# Tuning a nanobody against a Nocardia DUF3263 protein

The target is a DUF3263 domain-containing protein from Nocardia. Its site is mostly helical, mixing acidic side chains with hydrophobic ones.

Target sequence: MDREDLTIIEFALLWQPYGGPPAEEILVNFGMTELRFRSRVVDILAARGTPTDRPLRRHARATLRSYFEIGRSAALARAAATRRP

Starting nanobody: QVQLQESGGGLVQPGGSLRLSCAASGFTFSDYRMSWVRQAPGEGREWVSSISGDGSRTWYADSVKGRFTIARDNVKNTLYLLMDSLKSDDTAVYYCAKGHSKVYSPGSVYWGQGTQVTVSS

The predicted pose of the binder on its target:
């Protein structure tokens, strides 16, 4: 896991008790949308990893279980985005 | 209380250069990732660049790579954006923003008031 991937995972873990990071925090820190950030977290955690980073990956997968429902959340967010005010 | 004050904007011709500054106070500056975000009239906010608290890592939007340089002075608590080869598409209000803490504490994003950059031919 490279240093920015580690930062992304630790950021997601930090915000988990508060319902996840706000979109503004994601934009300022990573230049991403909320949807893209969630997908990036899933991609990082889907990798097998090394013996060194596997304990963190296991902990993060358990703690961030809601992120693995991204397919449903992404579909709902996309439907909301196509409803222009 | 957190305060961020941008300066250094102005009117410049295409191909010109500007240096933006952001004076920071009310927090331990070196603990925080800092960012520049810009907003053109009628557009959403566009992330431009970020720098890690100790200055060892920098990130750039594709639209500014090779033209803009982010820097920080942790003694003077000042964030910089050096802008070269400016284009009309760079016209926007540029905001300094306080980001992620190295000590992993959640916090509110803070924005400055912004400084106007206008690139016109």
């Amino acid at each position: 896991m490279d240093r920015e991937d580690l930062t992304i995972i630790e950021f997601a873990l930090l915000w988990q008790p508060y319902g996840g990071p706000p979109a503004e925090e994601i934009l300022v820190n990573f230049g991403m949308t909320e949807l893209r950030f969630r997908s990036r977290v899933v991609d990082i955690l889907a990798a097998r990893g090394t013996p060194t980073d596997r304990p963190l990956r296991r902990h993060a997968r358990a703690t961030l279980r809601s992120y693995f429902e991204i397919g449903r959340s992404a579909a709902l967010a996309r439907a909301a985005a196509t409803r222009r005010p | 209380q957190v305060q961020l004050q941008e300066s250094g904007g102005g009117l410049v011709q295409p191909g010109g250069s500007l240096r933006l500054s952001c004076a920071a106070s009310g927090f331990t500056f070196s603990d925080y990732r800092m960012s520049w975000v810009r907003q053109a009239p009628g557009e959403g906010r566009e992330w431009v660049s970020s720098i890690s608290g100790d200055g060892s890592r920098t990130w750039y939007a594709d639209s500014v790579k090779g033209r803009f340089t982010i820097a920080r002075d942790n003694v003077k608590n000042t964030l910089y954006l050096l802008m070269d080869s400016l284009k009309s598409d760079d016209t926007a209000v540029y905001y300094c923003a306080k980001g992620h803490s190295k000590v992993y504490s959640p916090g509110s994003v803070y924005w400055g008031q912004g400084t106007q950059v206008t690139v016109s031919s």

Nothing here is measured: both the structures and the outcomes are computed predictions. Numbering is sequential along each chain rather than by an antibody scheme, and each step mutates the running best binder.

## CDR1 and CDR3 around target Val28 and Asn29

Step 1 changes Ala97 to Ile, where the alanine rests against target Val28. Bearing this substitution, the binder is predicted to bind far less strongly. No reliable pose emerges, possibly because the branched side chain lacks room.

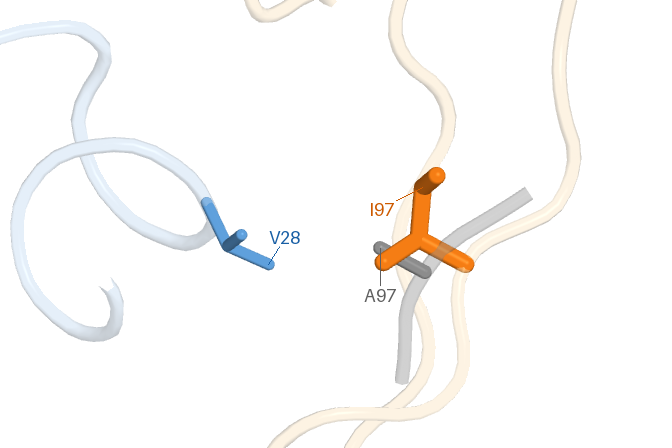
Ala97 to Ile beside target Val28, with the old side chain gray, the new one orange and the target blue. Throughout, dashed lines are the polar contacts of just the one model drawn; the description keeps to bonds found in a majority of the models.

Step 2 takes Ser35 to Glu. The serine touches target Val28 and hydrogen bonds to its backbone. Honestly, the modelled mutant looks like a big setback. Its placement is uncertain, but glutamate probably brings too much bulk and charge.

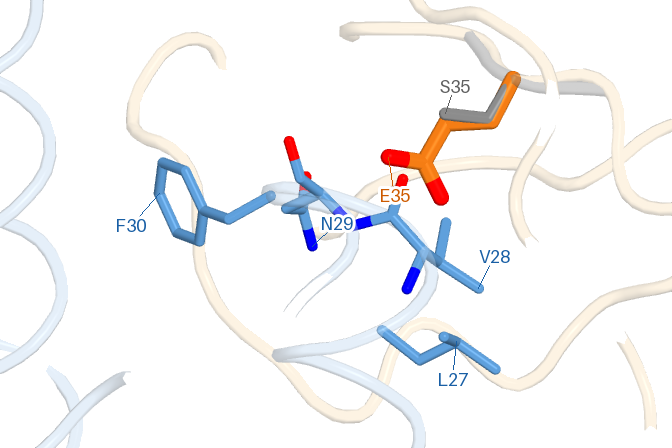
Ser35 to Glu, overlaid on the earlier pose, near target Leu27 through Phe30.

Step 3 pairs Gly99 to Ile with Val109 to Asn. The glycine grazes target Val28 and Asn29, while the valine contacts target Glu24, Glu25 and Val28, its backbone hydrogen bonding to Glu25. If both are introduced, binding is expected to weaken sharply. No convincing complex forms, and either crowding or lost hydrophobic packing could be responsible.

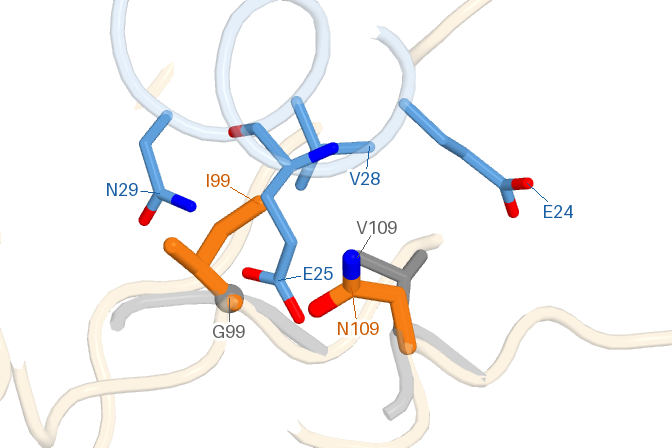
Gly99 to Ile and Val109 to Asn, overlaid on the earlier pose, with target Glu24, Glu25, Val28 and Asn29.

Step 4 changes only Gly99 to Glu, beside target Val28 and Asn29. For this variant, predicted affinity falls steeply relative to the running best. The pose is unresolved, and this position may need glycine's size or backbone freedom.

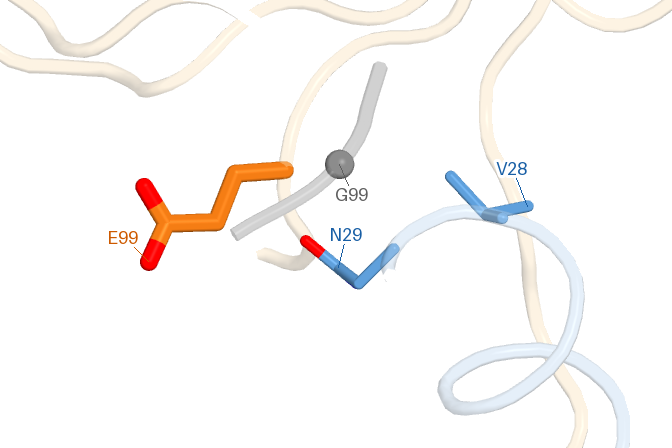
Gly99 to Glu near target Val28 and Asn29.

Step 5 combines His100 to Glu and Gly107 to Arg. The histidine contacts target Phe11 and makes a backbone hydrogen bond to target Asn29; the glycine skims target Trp15 and Glu25. Our model suggests that the pair severely hinders recognition, leaving no trustworthy pose. Either new charge might sit badly beside the target's aromatic rings.

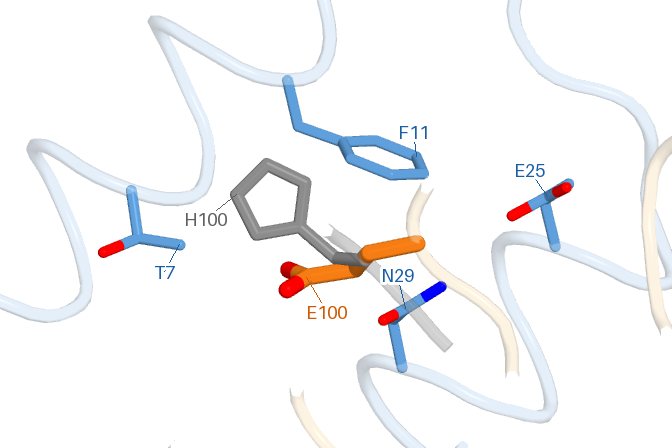
His100 to Glu, overlaid on the earlier pose, with target Thr7, Phe11, Glu25 and Asn29.

Step 6 takes Ala97 to Trp, at the contact with target Val28. With tryptophan there, the binder is predicted to bind much less strongly. It cannot be placed reliably, which, as with isoleucine, suggests a tight space.

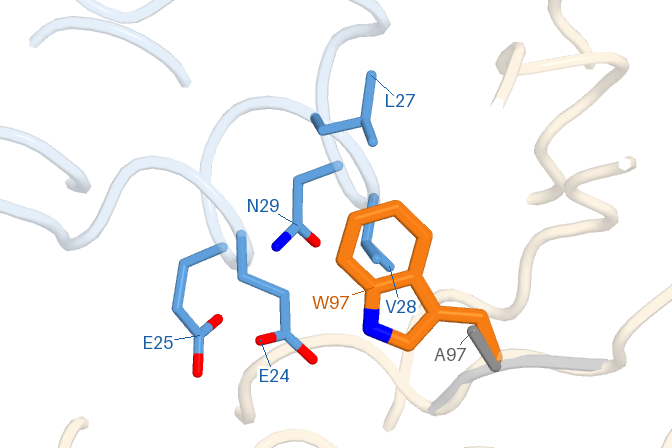
Ala97 to Trp, overlaid on the earlier pose, near target Glu24, Val28 and their neighbors.

## CDR2 and the neighboring loops

Step 7, still from the starting design, makes Ser50 to Thr and Tyr104 to Leu. The serine brushes target Val28 and Asn29; the tyrosine lies against target Glu10 and hydrogen bonds to it. Honestly, this mutant looks like an improvement in the prediction, and both mutations carry forward. Thr50 stays in marginal contact, while Leu104 keeps the packing without the hydrogen bond. That bond seems dispensable, though neither mutation can be credited alone.

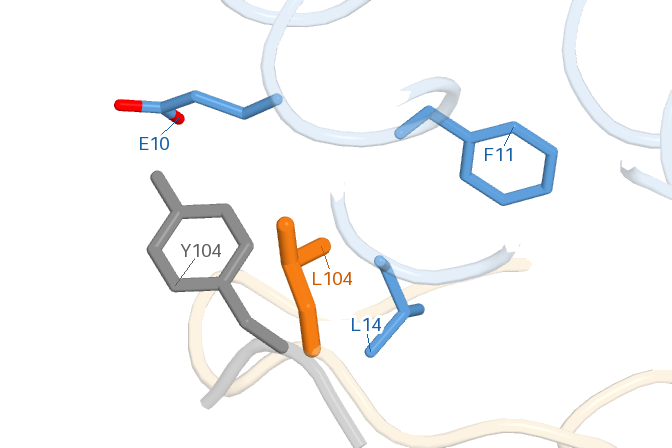
Tyr104 to Leu with target Glu10, Phe11 and Leu14.

Step 8 changes Ser35 to Arg, replacing the residue that bonds to the backbone of target Val28. If arginine goes in, binding is expected to weaken greatly. No dependable pose results. Since both charges fare badly, size is a likely common problem.

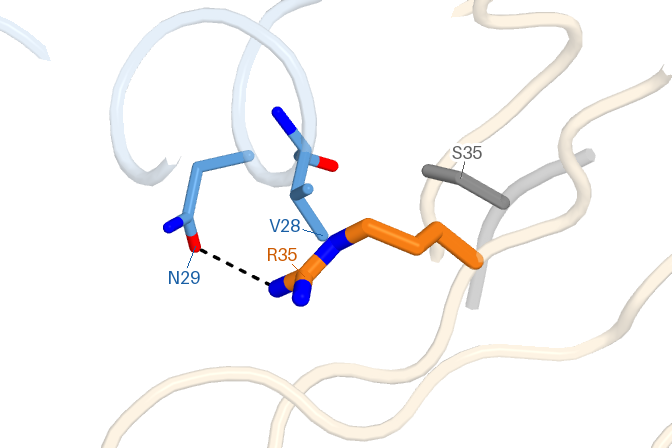
Ser35 to Arg beside target Val28 and Asn29.

Step 9 makes Thr50 to Pro and Gly107 to Tyr. The threonine grazes target Val28 and Asn29, and the glycine backbone now hydrogen bonds to target Glu25. For this variant, computed affinity drops far below the running best, with no settled pose. Proline may distort its strand, or tyrosine may crowd the loop.

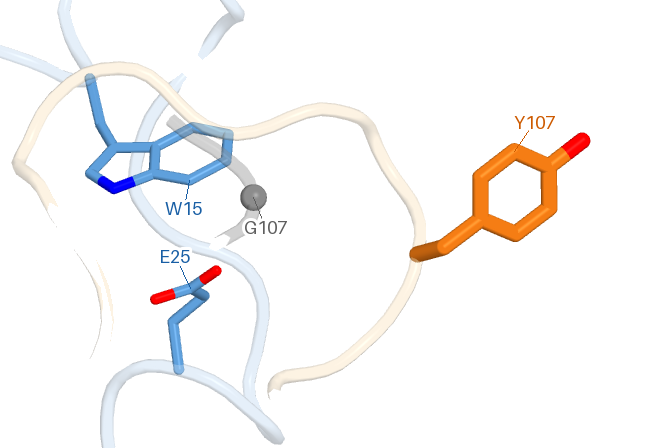
Gly107 to Tyr, overlaid on the earlier pose, near target Trp15 and Glu25.

## Along the target's N-terminal helix

Step 10 takes His100 to Phe. The histidine contacts target Phe11 and Asn29, with a backbone hydrogen bond to the latter. Our model suggests that this enhances recognition, making it the running best. Phe100 retains those contacts and adds target Thr7 and Phe30. A larger, nonpolar ring probably fills this aromatic patch better.

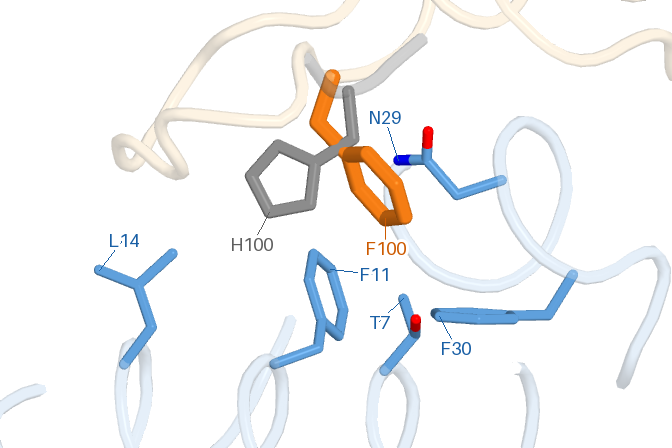
His100 to Phe among target Thr7, Phe11, Leu14, Asn29 and Phe30.

Step 11 combines Arg57 to Asn and Ser105 to Pro. The arginine lightly touches target Arg3 and Glu4, and the serine just reaches target Leu14. Bearing both, the binder is predicted to bind far less strongly. Asn57 hydrogen bonds to target Arg3, among other gains, but Phe100 trades its packing with target Asn29 and Phe30 for Leu14, and Leu104 leaves target Glu10. Proline may reshape CDR3, although its effect is not isolated.

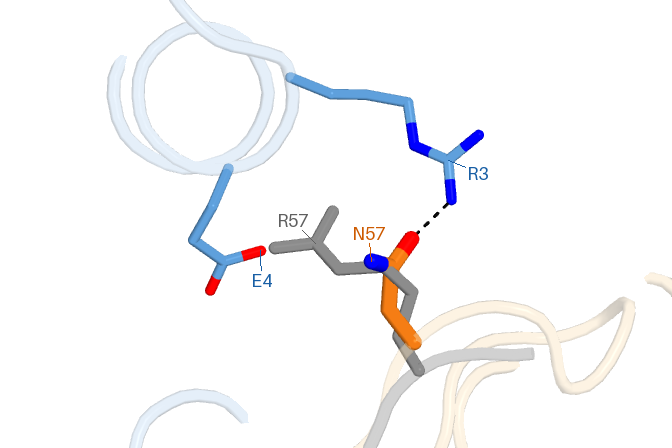
Arg57 to Asn near target Arg3 and Glu4.

Step 12 changes Ser105 to Glu, at the fringe of target Leu14. Honestly, the modelled mutant looks like a wash, so serine stays. Glutamate makes the same glancing contact, suggesting that this side chain contributes little.

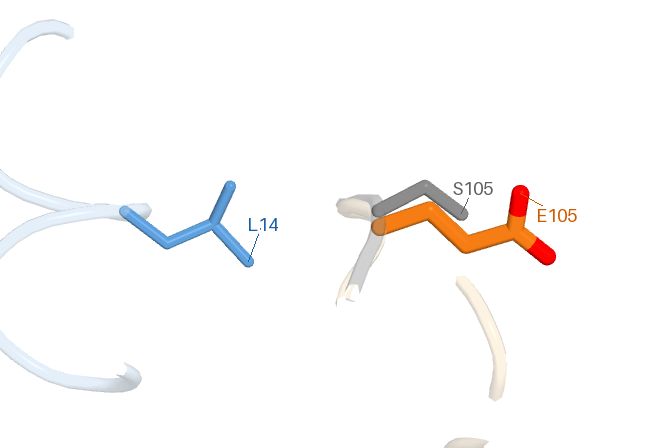
Ser105 to Glu beside target Leu14.

Step 13 takes Phe100 to Ser, replacing the ring that meets target Thr7, Phe11, Asn29 and Phe30. If serine is introduced, binding is predicted to weaken drastically. Ser100 hydrogen bonds to target Glu25 instead, binder Gly107 and Ser108 lose their backbone bonds to that residue, and Leu104 leaves target Glu10. The ring probably helps hold the whole loop in position.

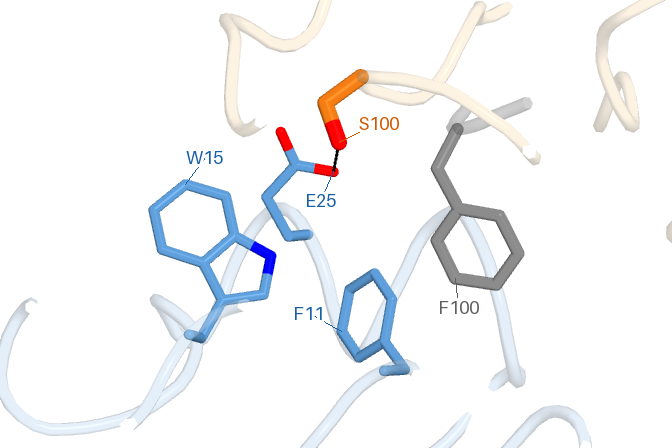
Phe100 to Ser, with the old binder overlaid on the new pose, near target Phe11, Trp15 and Glu25.

Step 14 changes Ser101 to Gly, where the serine has no consistent target contact. For this variant, predicted affinity rises, and it becomes the running best. Glycine makes no steady contact either, so the contacts do not explain the gain.

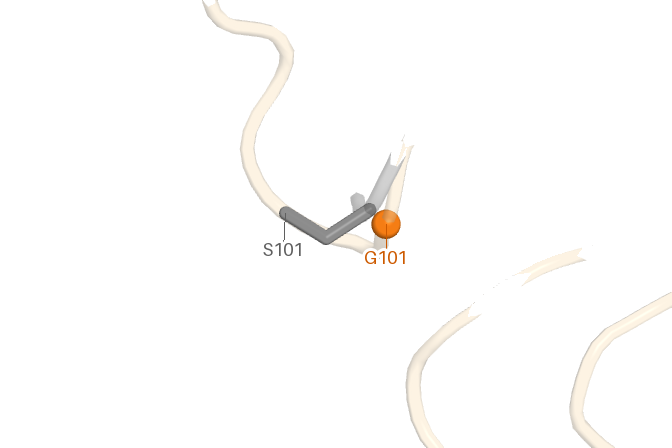
Ser101 to Gly, with no target residue close enough to draw.

## Across the site, from target Glu4 to Val28

Step 15 pairs Arg33 to His with Ser105 to Ile. The arginine forms a salt bridge with target Glu4, rests against target Asn29 and hydrogen bonds to its backbone; the serine grazes target Leu14. Our model suggests that the pair hinders recognition, so it is dropped. His33 holds no steady contact, Ile105 stays peripheral, and some packing with target Glu24 and Val28 disappears. Histidine probably lacks the reach and charge to replace arginine, though isoleucine may share the blame.

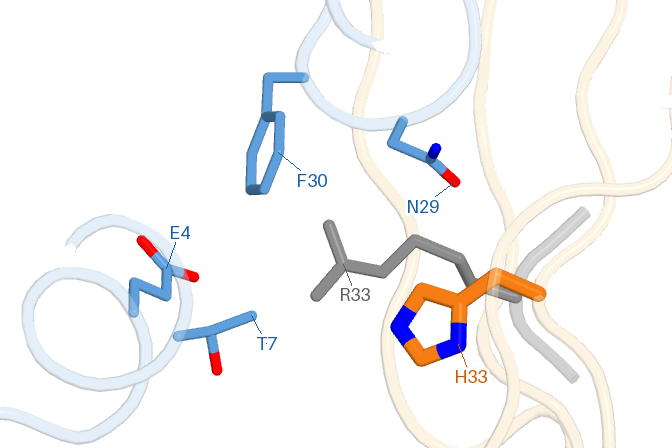
Arg33 to His with target Glu4, Thr7, Asn29 and Phe30.

Step 16 makes Ala97 to Met and Leu104 to Tyr. The alanine contacts target Val28, and the leucine now touches target Glu10 and Phe11. Bearing both substitutions, the binder is expected to bind far less strongly. Met97 keeps its partner, but Tyr104 contacts target Leu14 and hydrogen bonds to target Glu25, while Phe100 loses its packing with target Asn29 and Phe30. Bulk at 97 may displace CDR3, consistent with the isoleucine and tryptophan results, but tyrosine could contribute.

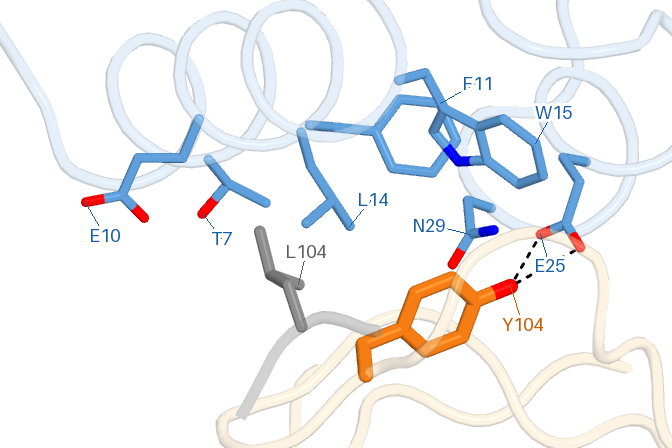
Leu104 to Tyr among target residues including Glu10, Phe11, Leu14 and Glu25.

Step 17 takes Pro106 to Val, where proline nestles against target Leu14, Trp15 and Tyr18. Honestly, the prediction looks about level, and proline stays. Valine keeps those contacts, and Ser108 gains a hydrogen bond to target Glu25. Either compact hydrophobic residue apparently serves.

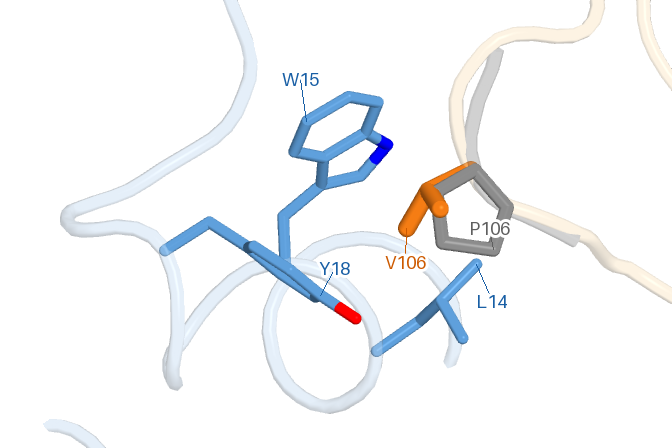
Pro106 to Val against target Leu14, Trp15 and Tyr18.

## The whole interface

The overall best comes from step 14, carrying Ser50 to Thr, His100 to Phe, Ser101 to Gly and Tyr104 to Leu. It is predicted to bind far better than the start.

Final nanobody: QVQLQESGGGLVQPGGSLRLSCAASGFTFSDYRMSWVRQAPGEGREWVSTISGDGSRTWYADSVKGRFTIARDNVKNTLYLLMDSLKSDDTAVYYCAKGFGKVLSPGSVYWGQGTQVTVSS

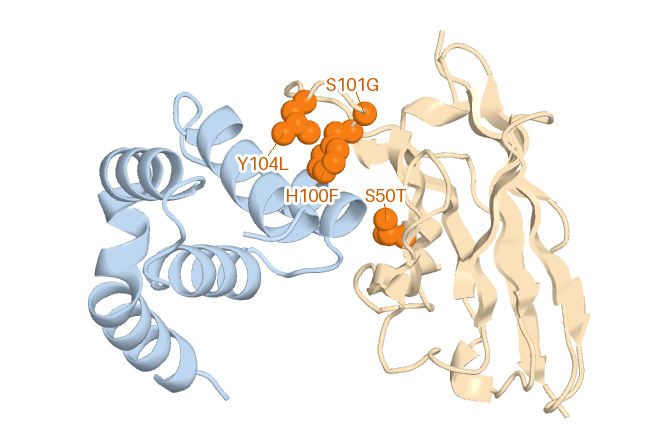
The final complex, with the target pale blue, the binder pale orange and the changed side chains as orange spheres.

The predictions favor a nonpolar aromatic ring at binder position 100, against target Phe11 and Phe30, and small residues around target Val28, namely binder Ser35, Ala97 and Gly99. They also favor Gly101, and Leu104 together with Thr50, while accepting proline or valine at 106.

In the modelled complex, Arg33 supplies a long, positive side chain for target Glu4, Val109 and Trp111 cover target Glu24 and Val28, and the backbone of Gly107 and Ser108 bonds to target Glu25. The clearest things to avoid are bulk at 35, 97 or 99 and a small polar residue at 100. Proline at 50 or 105 and large residues at 107 also look risky, though they appear only alongside other mutations.